# Substitutions in a minibinder against dethiobiotin synthetase BioD

The surface covered by this binder centered on the target's C-terminal helix and extended over neighboring loops, strands and another helix, mixing nonpolar patches with charged side chains. The target was ATP-dependent dethiobiotin synthetase BioD from Campylobacterota, an enzyme of biotin synthesis. All structures and binding effects described here were computed, not measured.

Target sequence: MAKKIFVTATNTGVGKTFTTLRLMEKAAEAGFRVGALKPIETGVEGGKPQDGMKLLEMMKRVNPSASGITLEEIVPLQYTLPAAPYVAKGDSAVEWSKIGRSLELIEPLCDILFIEGAGGLLVPIDEKRFMIDLPSLFDAHTLLVSPSRLGSINDTLLSIEALKRRGVGFDLAVNLFEERESFYTVTLPYYEKAGVSLYLLPRDLEALTVSLSTPG

Starting 92-residue minibinder: SRVEELKEKFREFFKRLEEEGYSEELEKEFRELYKELKSLSKEEAREFFGDAEELISLTVKLAFKLIKKYPKSELVNLMKELLKMRSNFHIR

Co-folded model of the target and the binder:
């Protein structure tokens, strides 16, 4: 059985796909067969889901068992409109069975499967579900990705509150891309005082990989 | 100091683990070291992790060697817990 990791974010544009790719590379370097699944991608032009294409390229590069996986299999639900899936699907029902078939195909090929969400946690998918519901649905551990700029505290705390209110366990990874000194002097002390555990990337990339790769 | 003594115990343990490989005896020894780590005050733990880059690197290296063969072992789980505990003490 593959260890499944649901990678989500505090918002769009915080480096979720970049983080997923780095984790896939590190887990493969450690000897694991690594897979990826992007259940739903929106804003797809010309049949070219940009996140899914990057994930597929990495998966094929690091996992020979996955050489036959197609773009449609790694991104089973694709929508043209660049909006939440609920909006982008229009009047159509979300075809959850396509996601299930992709999971059945990909999971046996890997020891670790990264499942990448779309946008943030409260992005609506259909009449019943939000992105935050997917970890439970997939029996996956949640990785929350946030940025390092000072303004990110609000989005991060709101995300954490949503996860905690729903009893969803998680790890937090902060992409330390910008405002590094301010992060260390202002934000990090606040997170420590508030009891927020986190991994700082890229510094803690290997430690995070170990944590995500072990059972439980 | 108590913290430096404990760091040295972890270094010695990891040397033995690297040389000998997994054993239930080493697993029992690590359990006791981890109990001692957990007994540290918040300030002592901050001191432990505040200057621990080499020790964390060793923990990661050895965990990667063990996790495929012994994924359900208490040893690997405690190594994961040590890394997670460190995630609480990020001052530089």
């Amino acid at each position: 059985m593959a260890k499944k990791i649901f990678v989500t974010a505090t918002n769009t544009g915080v480096g979720k796909t970049f983080t997923t790719l780095r984790l896939m590379e590190k887990a493969a370097e450690a000897g694991f067969r690594v897979g990826a699944l992007k259940p739903i991608e929106t804003g797809v032009e010309g049949g070219k889901p940009q996140d899914g294409m990057k994930l597929l390229e990495m998966m094929k590069r690091v996992n020979p068992s996955a050489s036959g996986i197609t773009l449609e299999e790694i991104v089973p639900l694709q929508y043209t409109l660049p909006a939440a899936p609920y909006v982008a699907k229009g009047d159509s029902a979300v075809e959850w069975s396509k996601i299930g078939r992709s999971l059945e195909l990909i999971e046996p090929l890997c020891d670790i499967l990264f499942i990448e969400g779309a946008g943030g946690l409260l992005v609506p998918i259909d009449e019943k579900r939000f992105m935050i519901d997917l970890p439970s649905l997939f029996d996956a551990h949640t990785l929350l990705v946030s940025p390092s700029r000072l303004g990110s505290i609000n989005d991060t705390l709101l995300s954490i509150e949503a996860l905690k209110r729903r009893g969803v366990g998680f790890d937090l990874a902060v992409n330390l891309f910008e405002e590094r000194e301010s992060f260390y002097t202002v934000t990090l002390p606040y997170y420590e005082k508030a009891g927020v555990s986190l991994y700082l990337l890229p510094r803690d990339l290997e430690a995070l990989t170990v944590s995500l790769s072990t059972p439980g | 100091s108590r913290v430096e003594e404990l760091k040295e115990k972890f270094r010695e343990f990891f040397k033995r683990l690297e040389e000998e490989g997994y054993s239930e005896e080493l697993e029992k020894e690590f359990r006791e070291l981890y109990k001692e780590l957990k007994s540290l005050s918040k300030e002592e733990a901050r001191e432990f992790f505040g200057d621990a880059e080499e020790l964390i690197s060793l923990t990661v290296k050895l965990a990667f060697k063990l996790i495929k063969k012994y994924p359900k072992s208490e040893l690997v789980n405690l190594m994961k817990e040590l890394l997670k505990m460190r995630s609480n003490f990020h001052i530089r």

The binder made contact mainly through its fourth and fifth helices. Each mutant was built on the current lead, meaning the best design so far, and compared with it. All substitutions were in the binder.

## K68S and R86E

Binder K68 hydrogen-bonded to the backbone of target G31 and rested against target F32. Binder R86 formed a salt bridge with target D204, close to the like-charged R203. Together, K68S and R86E were predicted to leave the binder far less able to bind the target.

No reliable bound arrangement emerged. Serine may have been too short to reach the loop, and glutamate may have been repelled by D204, but the two effects could not be separated.

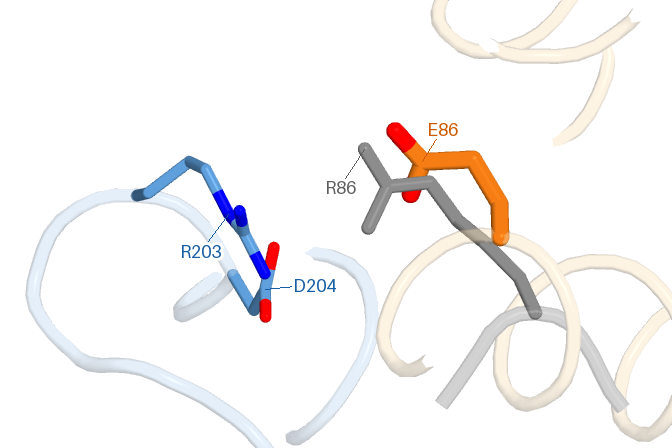
R86E is shown beside target R203 and D204, with the old side chain gray, the new one orange and target residues blue. These views use one predicted model apiece and draw its polar contacts as dashes; the text goes by what most predictions agree on, which may be fewer bonds.

## I67F and S87A

Here I67F and S87A were examined together. Binder I67 lay against target F32 and T214, while S87 only grazed target L198 and Y199. Predicted binding was diminished by the pair.

F67 added target P215 to its neighbors, and A87 met target Y199 and bonded through its backbone to R203. Elsewhere, losses included the salt bridge from binder R46 to target E192 and the contact of binder A63 with target V210. The larger ring may have shifted the binder, though neither substitution was isolated.

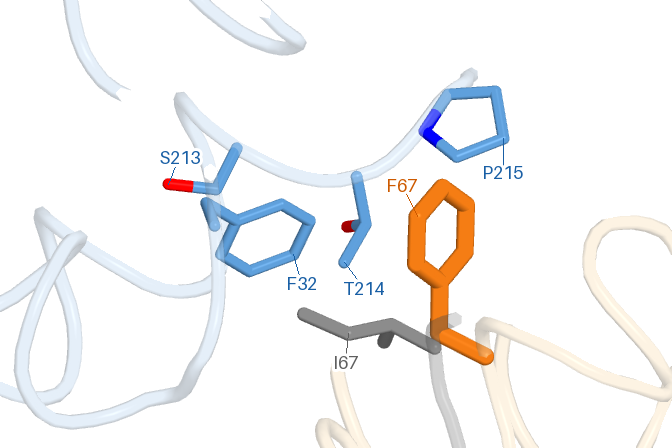
I67F is shown with target F32, S213, T214 and P215.

## I67W

Tryptophan replaced binder I67, which touched target F32 and T214. Carrying I67W, the binder formed a modelled interaction far weaker than that of the current lead.

W67 kept both neighbors and hydrogen-bonded to the backbone of target S213, but binder K68 lost its bond to target G31. The bulky indole probably fitted only at the expense of its surroundings.

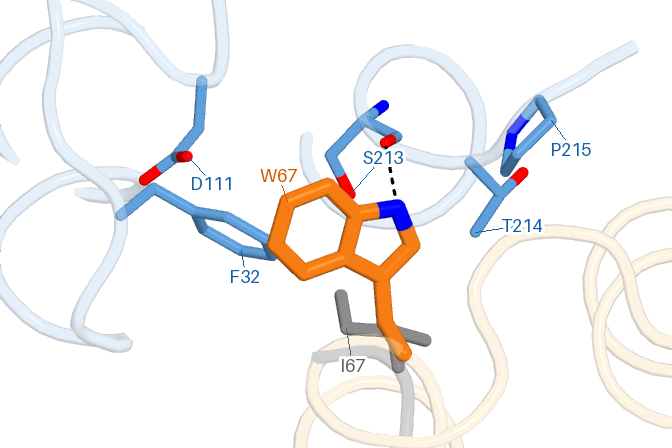
I67W appears among target F32, D111, S213, T214 and P215.

## K84M

Methionine replaced binder K84, a helix 5 residue salt-bridged to target D171. Benchmarked against the current lead, the K84M mutant ranked higher for predicted binding and was carried forward.

M84 gave up the salt bridge and settled against target Y199. Exposed salt bridges often contribute little because water competes for both charges, so nonpolar contact with the aromatic ring may have been worth more.

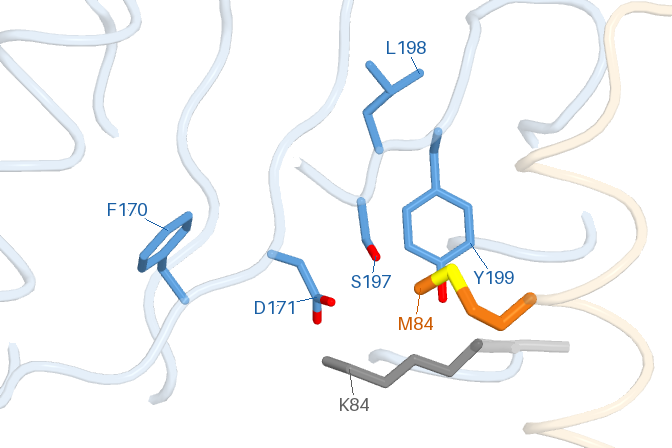
K84M is shown near target D171, S197, L198 and Y199.

## S87L

In the new lead, binder S87 hydrogen-bonded to target D204 and, through its backbone, to R203. For the S87L mutant, binding was expected to deteriorate.

L87 traded those bonds for contact with target L198 and Y199, while binder F64 came away from target F32. Leucine was probably too large for this partly polar spot.

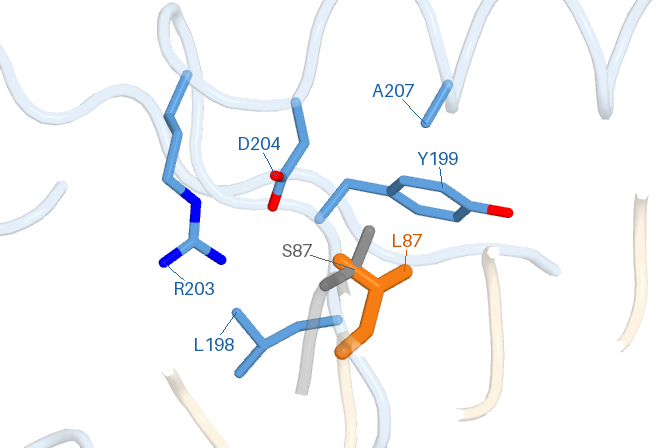
S87L is drawn with target L198, Y199, R203 and D204.

## V60I

Binder V60, on helix 4, sat against target E206 and V210. The V60I mutant's computed affinity, compared with that of the current lead, was higher, so V60I joined K84M.

I60 touched target E206 but no longer V210, so the contacts did not explain the gain. Isoleucine suits a helix somewhat better than valine does, which may have helped.

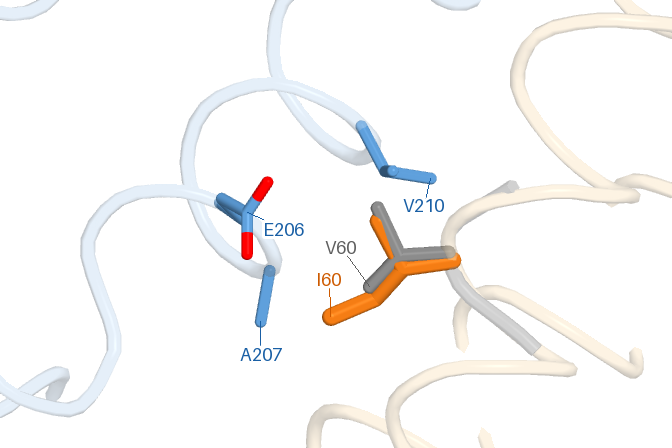
V60I appears beside target E206, A207 and V210.

## I67L and M84K

Binder I67 now contacted target F32, V210, S213 and T214, and M84 leaned on target S197 and Y199. I67L with M84K was predicted to leave the binder better able to bind the target. Both were kept, undoing the earlier K84M.

L67 retained its neighbors except F32, and binder K80 lost a hydrogen bond to target T214. The restored K84 reached both target D171 and Y199, combining a salt bridge with ring contact. That combination, leucine's different branching, or both could have produced the gain.

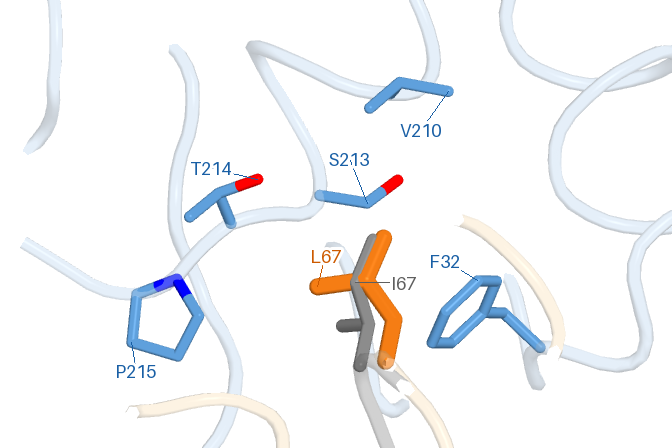
I67L is shown with target F32, V210, S213 and T214.

## L83I

Here L83I was examined, at a helix 5 position where the binder's leucine nestled against target A207 and V210. Predicted binding was greatly diminished by it.

The mutant could not be placed on the target with confidence. Isoleucine matches leucine in size and hydrophobicity but branches nearer the backbone, suggesting that exact shape mattered here.

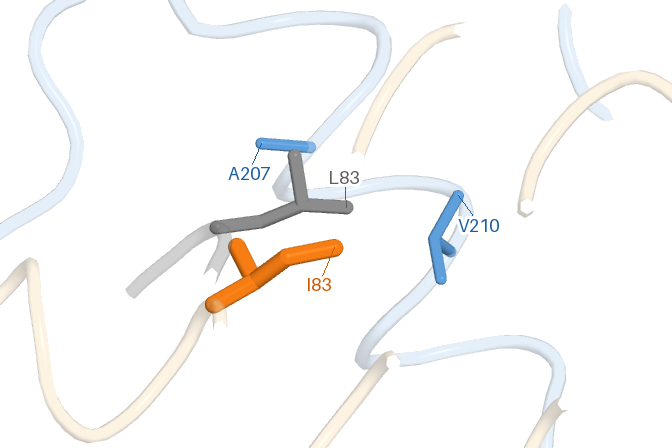
L83I is drawn next to target A207 and V210.

## K84Y

Tyrosine replaced binder K84, which paired with target D171 and touched Y199. Carrying K84Y, the binder formed a modelled interaction that roughly matched that of the current lead, which stayed in place.

Y84 lay against target S197 and Y199, and binder L67 picked up target F32. The added packing may have offset the lost salt bridge. As with methionine, a positive charge appeared optional.

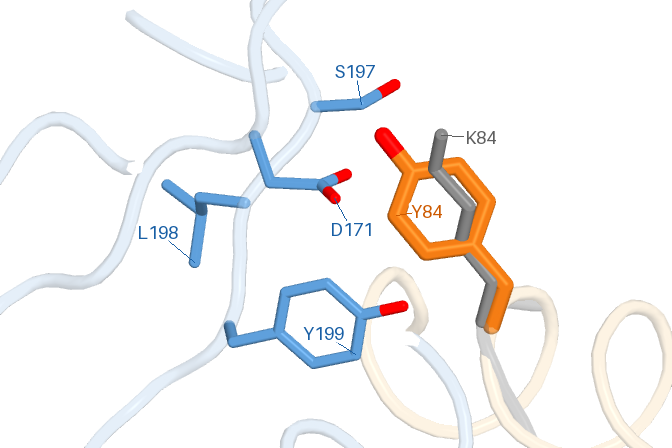
K84Y is shown with target D171, S197, L198 and Y199.

## S87W

Tryptophan replaced binder S87, which touched target Y199 and hydrogen-bonded to R203 and D204. Benchmarked against the current lead, the S87W mutant ranked far lower for predicted binding.

There was no trustworthy complex from which to read contacts. Taken with S87L, the result suggested limited room, with a penalty that grew with side-chain size.

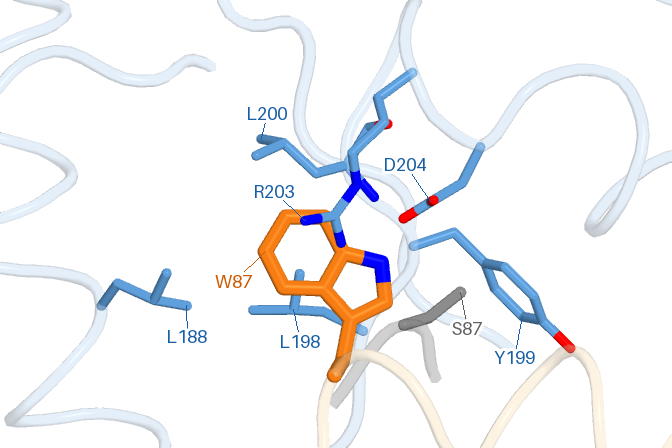
S87W is overlaid on the earlier design's pose, near target L198, Y199, R203 and D204.

## H90A

Binder H90, in the C-terminal tail, rested on target L188 and E192. For the H90A mutant, binding was expected to persist about unchanged, and the substitution was not adopted.

A90 kept both neighbors and bonded through its backbone to E192, so the imidazole seemed dispensable. Binder S87 lost its hydrogen bonds while I60 and L67 gained packing, hinting that those bonds were replaceable and that small size mattered more at position 87.

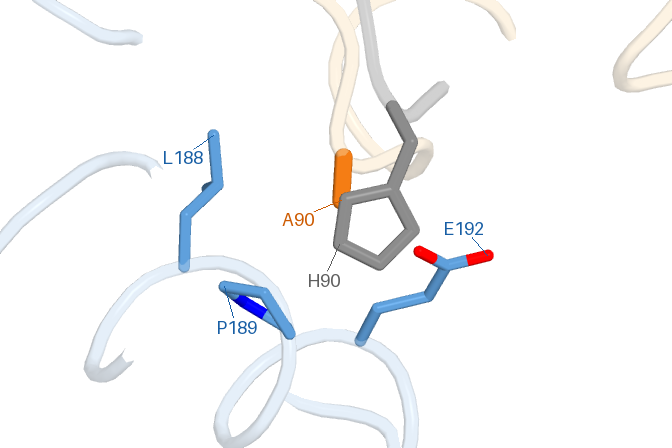
H90A appears beside target L188, P189 and E192.

## L83M

Methionine replaced binder L83 against target A207 and V210. The L83M mutant's computed affinity was far lower than that of the current lead.

M83 reached the same residues, but binder F64 lost target F32 and binder S87 lost its hydrogen bonds, despite gains elsewhere. The longer chain may have altered how the helices seated, again pointing to a need for leucine's shape.

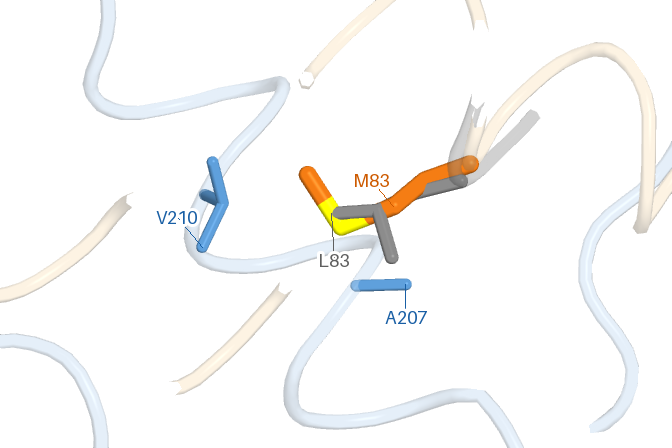
L83M is shown against target A207 and V210.

## V76N

Asparagine replaced binder V76, a helix 5 residue that only brushed target T214. V76N was predicted to leave the binder less able to bind the target.

N76 remained just as peripheral, but binder L67 lost contact with target V210. The effect was probably indirect: asparagine is polar and a poor helix former, and may have disturbed the binder's own packing.

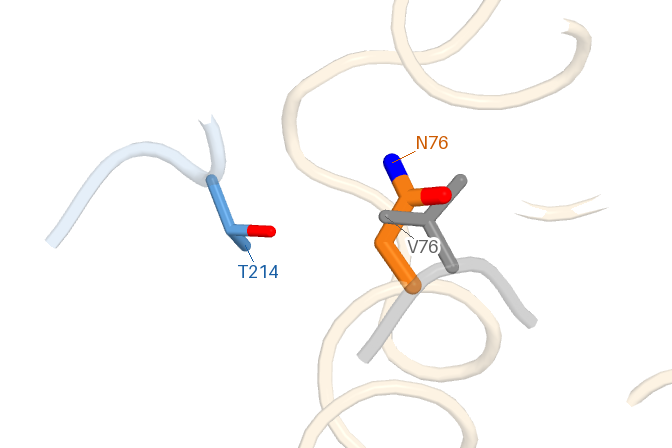
V76N is drawn with target T214.

## L67F

Here L67F was examined, replacing a binder leucine that lay along target V210, S213 and T214. Modelled binding was sharply diminished by it.

F67 touched target F32 and T214 but left V210 and S213. In line with the earlier aromatic substitutions, a rigid ring seemed unable to sit as snugly along the target helix.

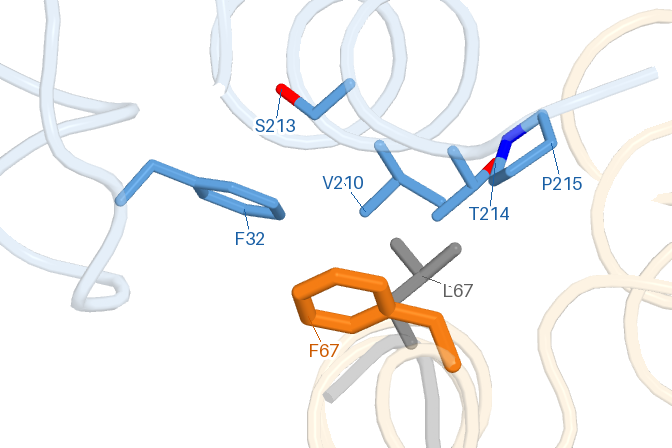
L67F appears among target F32, V210, S213 and T214.

## L67K

Lysine replaced the same binder leucine beside target V210, S213 and T214. Carrying L67K, the binder formed a predicted interaction far weaker than that of the current lead.

Its position on the target was left uncertain. The likely cost was burying a charge in a patch suited to a nonpolar side chain.

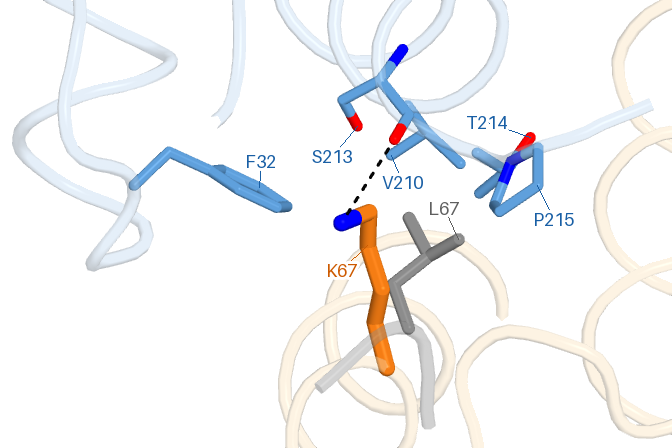
L67K is shown with target F32, V210, S213 and T214.

## L83V and N88R

Binder L83 contacted target A207 and V210, while N88 hydrogen-bonded to target S197 and the backbone of L198. Benchmarked against the current lead, the mutant with L83V and N88R ranked far lower for predicted binding.

No convincing binding mode was found. The other results at position 83 made valine a plausible cause, but arginine could also have disrupted asparagine's short-range bonds, and neither was tested alone.

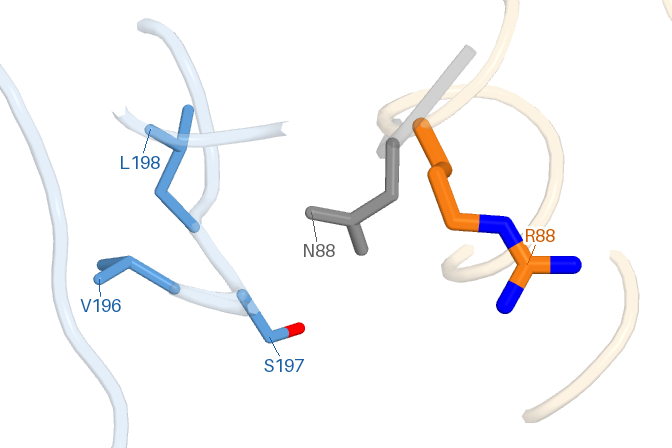
N88R is overlaid on the earlier design's pose, beside target V196, S197 and L198.

## The best design and what this target wanted

The best design came from the I67L and M84K mutant: SRVEELKEKFREFFKRLEEEGYSEELEKEFRELYKELKSLSKEEAREFFGDAEELISLTIKLAFKLLKKYPKSELVNLMKELLKMRSNFHIR

It differed from the start only by V60I and I67L, yet ranked far higher for predicted binding, with a confidently modelled interface.

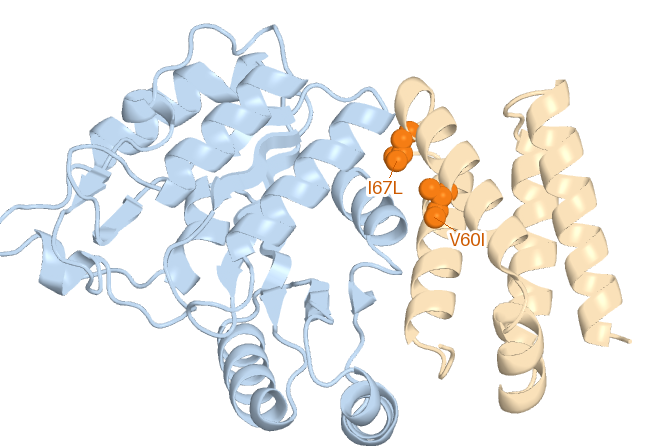
The whole final complex is shown with the target pale blue, the binder pale orange and the side chains changed by V60I and I67L as orange spheres.

The predictions favored a nonpolar core of binder A63, F64, L67 and L83 around target V210, with isoleucine at binder position 60 beside target E206. Leucine was preferred at 83, and a medium-sized aliphatic side chain at 67. Along the neighboring target strand and loops, they favored a small serine at 87 and a residue at 84 that reached target Y199, whether lysine, methionine or tyrosine. Binder N88 supplied hydrogen bonds whose value was never isolated, while position 90 tolerated alanine.

The predictions argued against aromatic rings or lysine at 67, bulk at 87, asparagine at 76, and even conservative replacements for L83.